User: The target is a YjgF-like protein from the fungal group leotiomyceta, and the binder is a nanobody. Where do they meet?

Target: MARLASFTSKAPAPAPFMSQSVTCNGFVFASGSLGLDPESGEFVAGSTYDRARQSLQNLAAVLESAGTSLSKVIKVNIFLSKMDYITEVNRAYAEFFVTDPKPARSCVAVAELPKGAEMEIELVAEA

Starting nanobody: QVQLVESGGGLVQPGRSLRLSCAASGYIFRDDVVAWYRQAPGKQRELVASISLGGSTYYADSVKGRFTISRDNGKNTVYLQMNSLKPEDTAVYYCNVPAKNYWGQGTQVTVSS

Structure prediction before any mutation:
């Protein structure tokens, strides 16, 4: 099957070397999301919780542009710049992933993230 | 233009019931999660209950057993049945679609003798 990219202005613009998502063989792979405002490209104000909500809202928009939704997510990877952020990230996360079965998930801390982000979230959904 | 409109709030005595409605226009709920939040004066907004298209629900511990969320897809409306109301339930109640960040204007619920 040919790979298909998608695009929406309702999520931050991708860097020139990446796509917001790629669909292949019945799966949608969404690029990592940092909690940026889609129009300004800056981190949204507020707490780590607020930025995690924005990251997931950006991913929801990307999935919609690819013809799918958060309800069809099967795998989530969460990268934190320090593990202390996990509580606020989980608080936001639980608001978006209500449908059973819940997605498979990994969450790890990393040395640092792009733009000095607190978290980066990527996901895979069924098409 | 998308609007979420809450209704059904009011002043009631403790132990009574209210039913809140959230009707959407310009948008069909489809398979998005729909949630009720509440915010009391001076407090942070808190998640009260949520429902998926398939009927999976979540309830905050403070309302479990007393509140019931439901949806009527034919009317594009989500409901919150609030039984055995307590003064602690006093707040503005907001309807929200987390994935889209759509918020209603809120409806006031006041539980007072």
């Amino acid at each position: 099957m040919a790979r298909l990219a998608s695009f929406t202005s309702k999520a931050p613009a991708p860097a020139p070397f990446m796509s917001q998502s790629v669909t292949c063989n019945g799966f949608v792979f969404a690029s990592g999301s940092l909690g940026l405002d889609p129009e300004s490209g800056e981190f949204v104000a507020g707490s780590t919780y607020d930025r995690a909500r924005q990251s997931l809202q950006n991913l929801a928009a990307v999935l919609e542009s690819a013809g799918t939704s958060l309800s069809k997510v099967i795998k989530v990877n969460i990268f934190l710049s320090k593990m202390d952020y996990i509580t606020e990230v989980n608080r936001a996360y639980a608001e978006f992933f209500v449908t059973d079965p819940k997605p498979a998930r990994s969450c790890v801390a990393v040395a640092e993230l792009p733009k000095g982000a607190e978290m980066e979230i990527e996901l895979v959904a069924e098409a | 233009q998308v609007q979420l409109v809450e209704s059904g709030g009011g002043l009631v005595q403790p132990g009574r019931s209210l039913r809140l409605s959230c009707a959407a226009s310009g948008y069909i709920f489809r398979d998005d999660v729909v949630a009720w939040y509440r915010q009391a004066p001076g407090k942070q907004r808190e998640l009260v209950a949520s429902i998926s298209l398939g009927g999976s629900t979540y309830y905050a511990d403070s309302v479990k057993g007393r509140f019931t969320i439901s949806r009527d897809n034919g009317k594009n409306t989500v409901y919150l049945q609030m039984n055995s109301l307590k003064p602690e339930d006093t707040a503005v109640y907001y309807c929200n679609v987390p994935a889209k960040n759509y918020w209603g204007q809120g409806t006031q619920v006041t539980v007072s003798s």

Model: The site spans target helices bearing Arg53, Gln57, Ala94, Glu95 and Phe96, and loops bearing Ser69, Ser71, Val98, Thr99 and Asp100. Numbering is sequential along each chain, not by an antibody scheme. However plausible, all structures and binding effects here are computed, not measured.

In the binder's CDR1, Asp31 hydrogen-bonds to target Ser69 and Ser71, while Val33 joins CDR2's Ser56 against target Val98. Framework Tyr37 hydrogen-bonds to target Arg53 and Glu95. In CDR3, Asn101 and the Pro98 backbone hydrogen-bond to target Gln57.

User: What do the binder edits Gly54Ser, Ser56Asp and Tyr58Arg do?

Model: Predicted binding is stronger, and this CDR2 mutant becomes the current lead. Asp56 keeps the contact with target Val98, adds Thr99 and Asp100, and hydrogen-bonds to the Asp100 backbone despite their like charges. Two previously unengaged positions join in: Arg58 rests on target Ala94, and Ser54 grazes target Thr99. Wider coverage may explain the gain, though no edit is isolated.

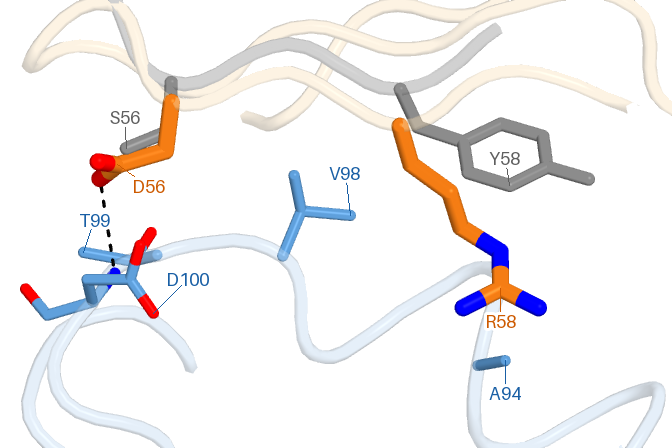
Ser56Asp and Tyr58Arg with target Ala94, Val98, Thr99 and Asp100, showing old side chains in gray, new ones in orange and target residues in blue. Throughout, dashed lines are the polar contacts of just the one model drawn; the text goes by what most predictions agree on, which may be fewer bonds.

User: And Thr57Asn, Pro98Tyr and Lys100Glu?

Model: Predicted binding is far weaker, with no reliable pose. In the current lead, binder Pro98 sits against target Phe96, and Lys100 brushes target Glu64. Tyrosine may be too bulky and glutamate repelled, but both are inferences.

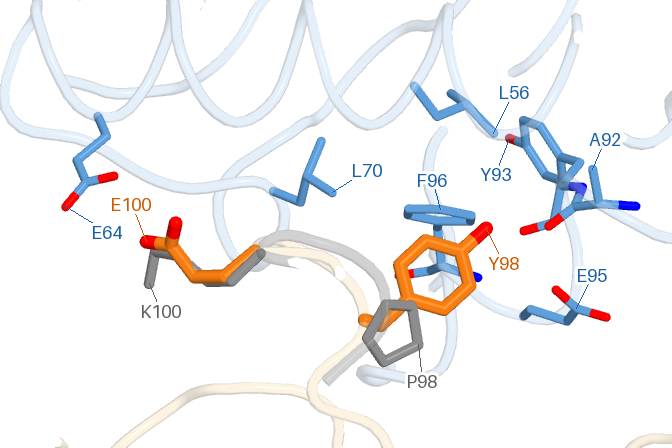
Pro98Tyr and Lys100Glu overlaid on the current lead's pose, with target Glu64, Glu95 and Phe96.

User: What about Arg30Lys, Val34Leu and Arg58Tyr?

Model: This mutant is predicted to bind much more weakly and cannot be placed with confidence. Of the replaced residues, only Arg58 has a steady partner, target Ala94, but the CDR1 edits could act indirectly.

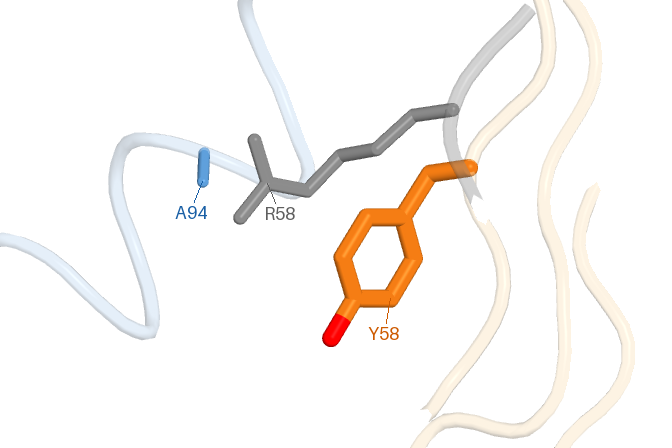
Arg58Tyr beside target Ala94.

User: Suppose Arg58Tyr comes with Ser54Asp?

Model: Again predicted binding is far weaker, and the pose is unresolved. Both edits alter CDR2 where it meets target Ala94 and Thr99, but those modest contacts don't explain so large a loss.

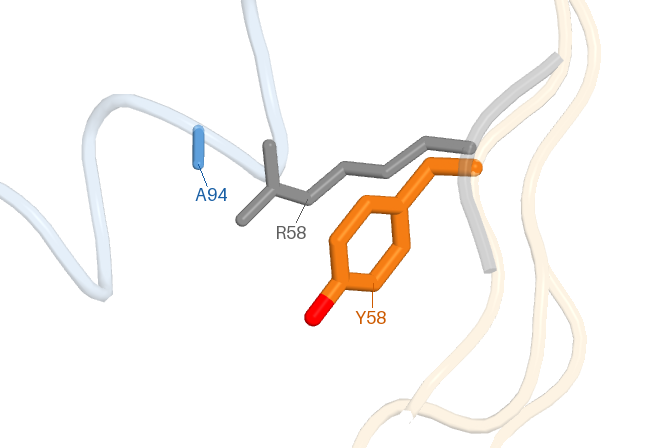
Arg58Tyr with target Ala94.

User: How do Ser54Tyr, Arg58Trp and Ala99Tyr fare?

Model: They leave predicted binding much weaker, without a dependable pose. Binder Ala99 lightly touches target Gln57, Ala60, Leu70 and Phe96, so it may lack room for a ring. The other two edits also add bulk and could contribute.

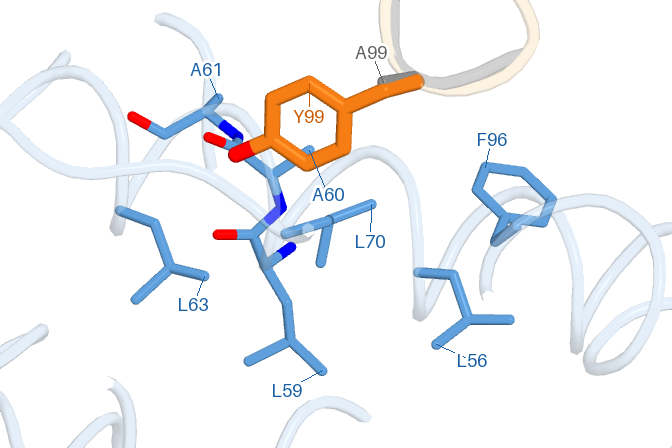
Ala99Tyr overlaid on the current lead's pose, with target Ala60, Leu70 and Phe96.

User: What happens with Asp31Thr and Pro98Gly?

Model: Modelled binding is far weaker, and no clear complex emerges. Glycine removes the ring lying against target Phe96 and probably loosens CDR3. Binder Asp31 only grazes target Ser71 in the current lead, and its share is unknown.

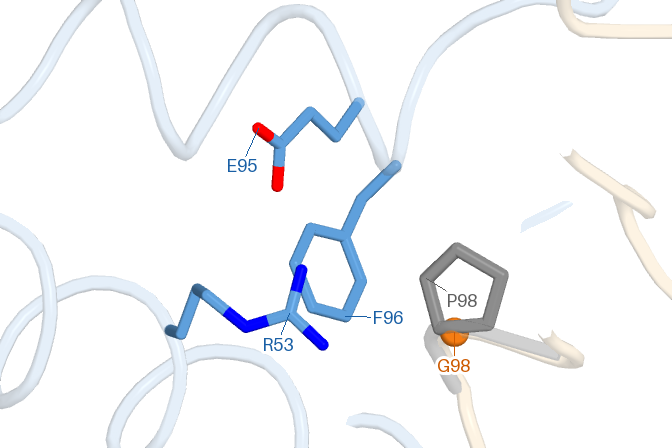
Pro98Gly superposed on the current lead's pose, with target Arg53, Glu95 and Phe96.

User: And Ser52Thr with Asn101Arg?

Model: Much weaker binding is predicted, with uncertain placement. Binder Ser52 fits against target Thr99, and Asn101 against target Gln57. An added methyl could crowd the former contact, while arginine brings positive charge toward target Arg53.

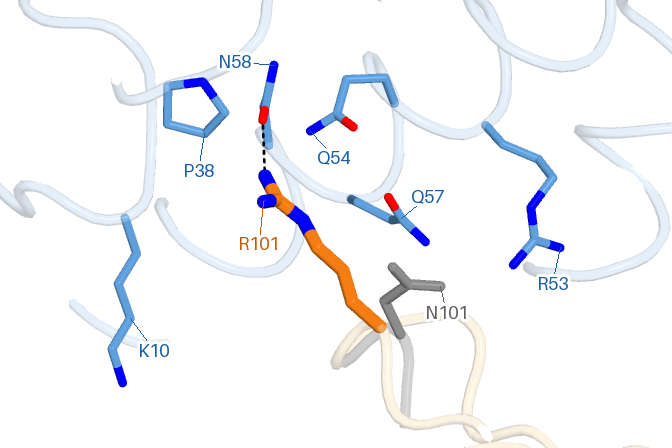
Asn101Arg with target Arg53, Gln54 and Gln57.

User: What of Pro98Ile, Ala99Ile and Lys100Leu?

Model: Predicted binding is far weaker, and no trustworthy pose remains. Although target Leu70 and Phe96 offer CDR3 a nonpolar surface, larger hydrophobic side chains may not fit it, and losing proline may reshape the loop.

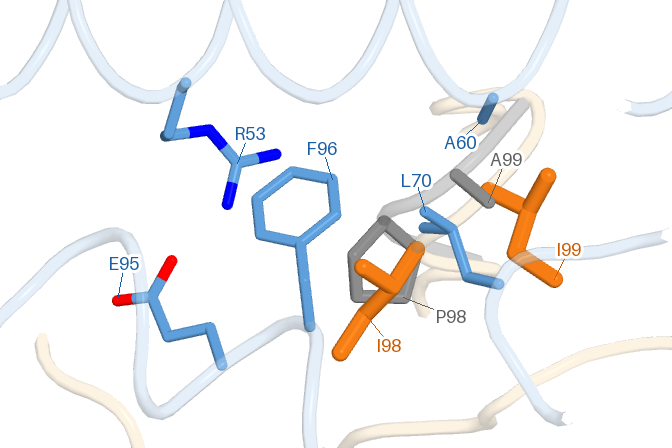
Pro98Ile and Ala99Ile overlaid on the current lead's pose, with target Ala60, Leu70 and Phe96.

User: How about Asp31Tyr, Ser54Gly and Thr57Lys?

Model: The prediction is much weaker binding, with no settled arrangement. The original residues only skim target Ser71, Thr99 and Val98, respectively, so the contacts offer little explanation.

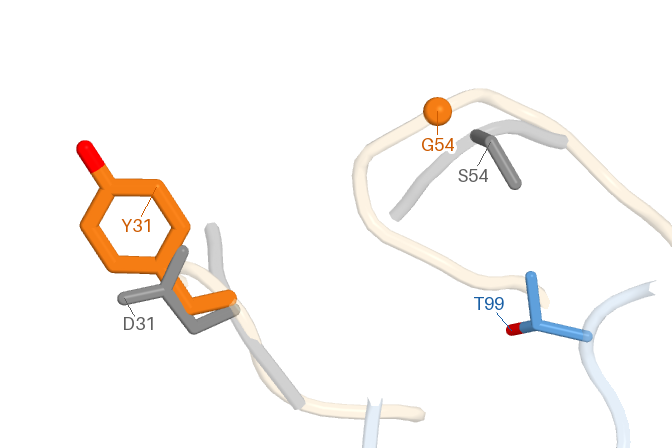
Asp31Tyr and Ser54Gly with target Thr99.

User: And Asp32Asn, Ser54Asp and Arg58Asn?

Model: Computed binding is far weaker, and the pose is unreliable. Asparagine at binder position 58 may be too short to cover target Ala94 as arginine does, though the accompanying edits cloud that reading.

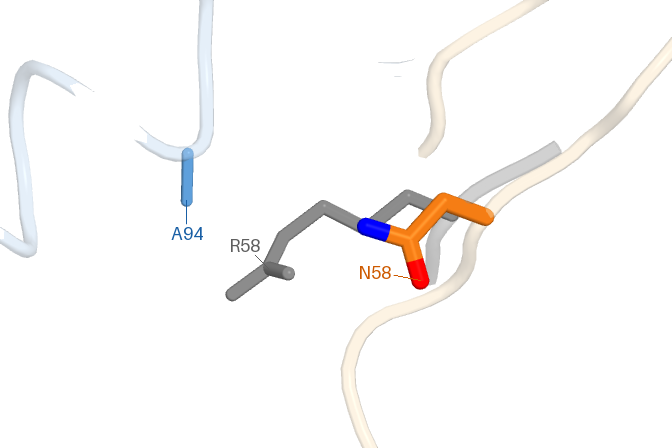
Arg58Asn beside target Ala94.

User: What if Asp56Ser and Arg58Tyr restore two starting residues?

Model: Predicted binding is weaker. Ser56 still meets target Val98 and Thr99 but loses Asp100, while Tyr58 grazes target Val98 instead of resting on Ala94. Target Arg53 also switches its hydrogen bond from binder Tyr37 to Asn96. This supports Asp56 and Arg58 as a pair in this background.

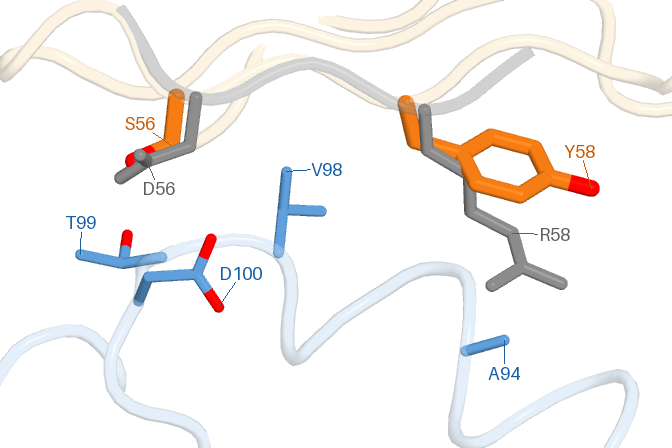
Asp56Ser and Arg58Tyr with target Ala94, Val98, Thr99 and Asp100.

User: What do Ser50Gly and Arg58Phe give?

Model: They give much weaker predicted binding and no credible pose. Glycine removes a light touch on target Val98 and may loosen CDR2, while phenylalanine replaces the flexible arginine on target Ala94 with a rigid ring.

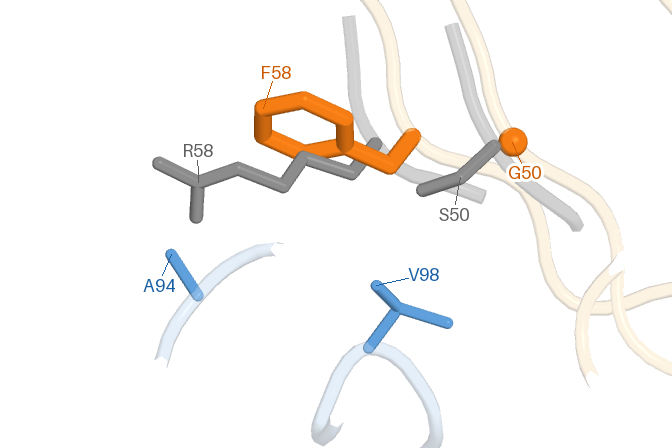
Arg58Phe and Ser50Gly with target Ala94 and Val98.

User: And Pro98Gln with Lys100Arg?

Model: Binding is expected to be far weaker, with the placement unclear. Arginine preserves the positive charge near target Glu64, so losing the proline against target Phe96 seems the likelier cause.

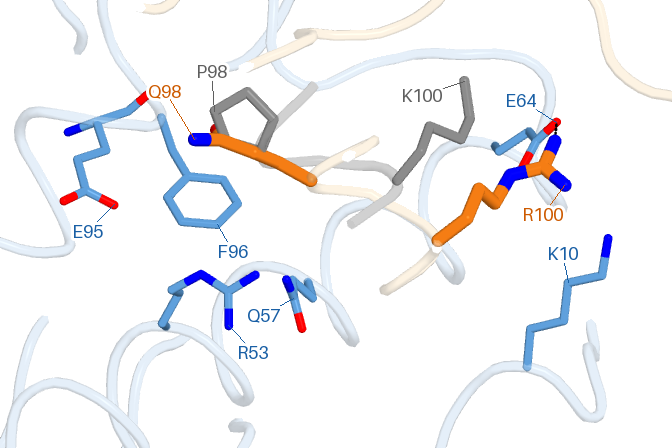
Pro98Gln and Lys100Arg with target Gln57, Glu64 and Phe96.

User: How do Arg58Pro and Pro98Thr compare?

Model: Predicted binding is much weaker, with no convincing complex. The edits replace the partners of target Ala94 and Phe96, and proline could also distort the binder's strand at position 58.

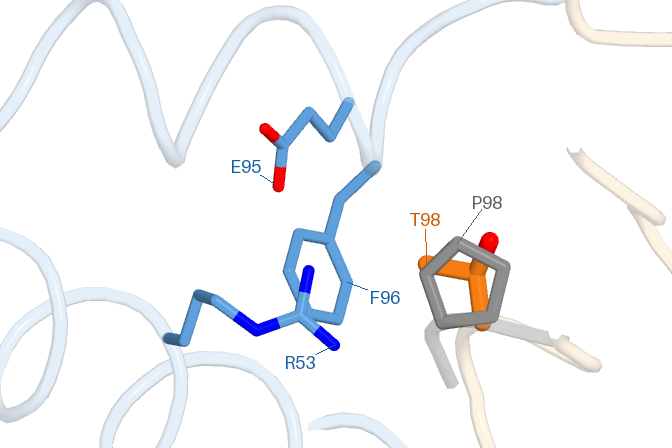
Pro98Thr with target Arg53, Glu95 and Phe96.

User: What about Ser50Leu and Asn96Met?

Model: Far weaker binding is computed, and the pose is in doubt. Leucine may overfill the space where serine brushes target Val98, and methionine removes a polar group beside target Arg53.

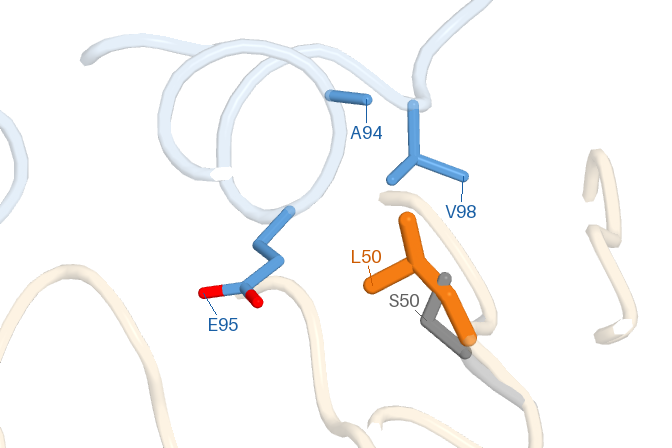
Ser50Leu overlaid on the current lead's pose, with target Ala94, Glu95 and Val98.

User: And Ser50Pro with Ser54Asp?

Model: Predicted binding is stronger, making this mutant the current lead. Pro50 nestles against target Val98, which serine only brushes, while Asp54 gives up the light contact with target Thr99. Elsewhere, binder Gln44 meets target Arg91, Pro98 meets target Glu95, and Asn101 hydrogen-bonds to target Arg53. A compact nonpolar ring plausibly suits valine, though either edit could contribute.

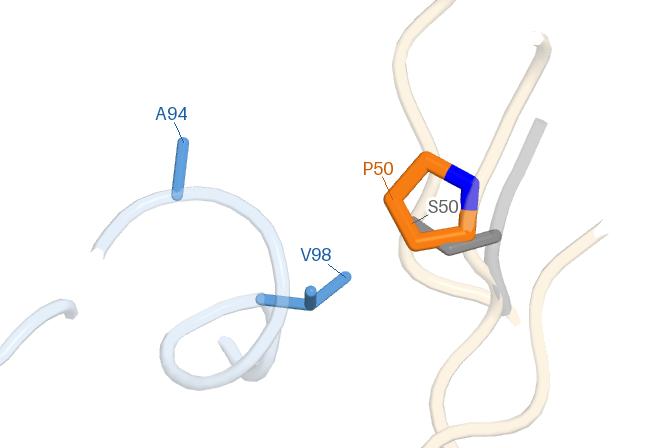
Ser50Pro with target Ala94 and Val98.

User: What happens with Arg30Ser and Arg58Tyr?

Model: Stronger binding is predicted, and both edits pass into the current lead. Tyr58 keeps arginine's contact with target Ala94 and adds a hydrogen bond to its backbone. Binder position 30 has no steady contact before or after. Meanwhile, binder Gln44 and Arg45 lose contacts with target Arg91, as does Pro98 with target Glu95.

Context evidently matters: the much weaker Ser54Asp and Arg58Tyr mutant differs from this one only at positions 30 and 50. Pro50 may help seat the tyrosine, but Ser30 could also play a part.

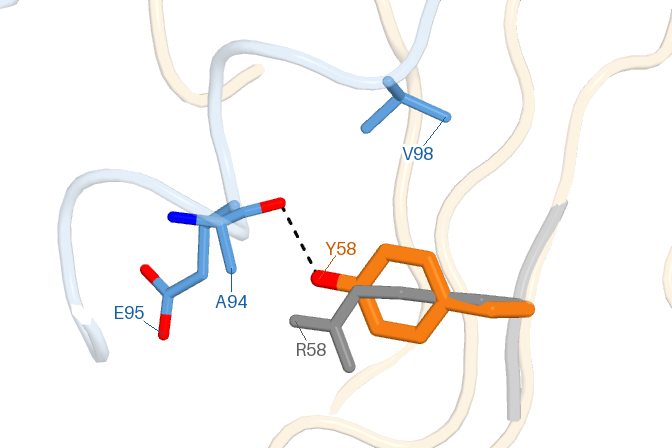
Arg58Tyr with target Ala94, Glu95 and Val98.

User: How about Pro50Thr, Ser52Asn and Tyr58Glu?

Model: Modelled binding is far weaker, with no secure pose. The edits replace side chains fitted against target Val98, Thr99 and Ala94, and the new glutamate may be repelled by target Glu95.

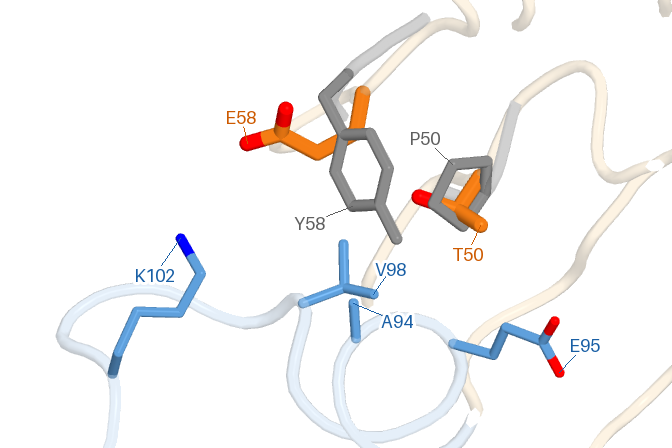
Tyr58Glu and Pro50Thr overlaid on the current lead's pose, with target Ala94, Glu95 and Val98.

User: And Pro50Ser with Leu53Ser?

Model: Predicted binding is much weaker, and the nanobody has no clear placement. Binder Leu53 has no steady target partner, which points toward losing Pro50 against target Val98, although leucine might support the loop's shape.

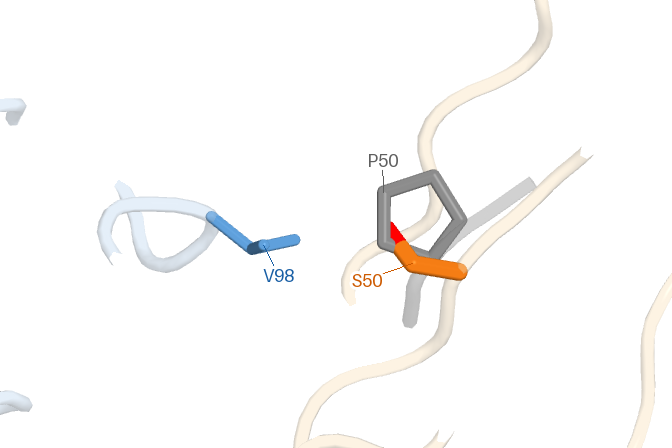
Pro50Ser beside target Val98.

User: Which design is best overall?

Model: It is the current lead, carrying Arg30Ser, Ser50Pro, Gly54Asp and Ser56Asp relative to the start, with tyrosine back at position 58. Its predicted binding is far stronger than the starting nanobody's, and its interface is modelled with confidence.

Final nanobody: QVQLVESGGGLVQPGRSLRLSCAASGYIFSDDVVAWYRQAPGKQRELVAPISLDGDTYYADSVKGRFTISRDNGKNTVYLQMNSLKPEDTAVYYCNVPAKNYWGQGTQVTVSS

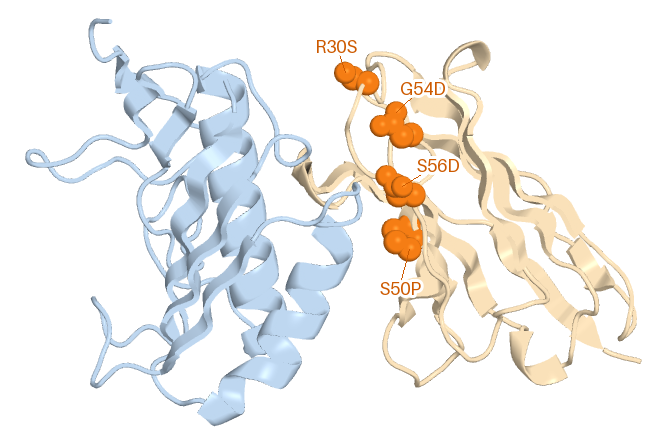
The whole final complex, with the target pale blue, the binder pale orange and side chains that differ from the start as orange spheres.

User: What does this target want from a binder?

Model: The predictions favor compact side chains around target Val98 and Thr99, supplied by binder Val33, Pro50, Ser52 and Asp56. They also favor hydrogen bonds to the target's backbone, from binder Asp56 to Asp100 and, when Pro50 and Ser30 are present, from binder Tyr58 to Ala94.

Along the helices, the favored design offers polar partners: Tyr37 for target Arg53 and Glu95, Asn96 for target Arg53, and Asn101 for target Gln57. Binder Pro98 lays its ring on target Phe96 and bonds to target Gln57 through its backbone. In CDR1, Asp31 hydrogen-bonds to target Ser69 and Ser71.

The predictions argue against replacing binder Pro98, enlarging Ala99 or Ser52, or putting leucine at position 50, though each warning comes from combined edits. Like charges remain close between binder Asp56 and target Asp100, and between binder Arg45 and target Arg53, so some repulsion appears tolerable when the surrounding shapes and hydrogen bonds fit.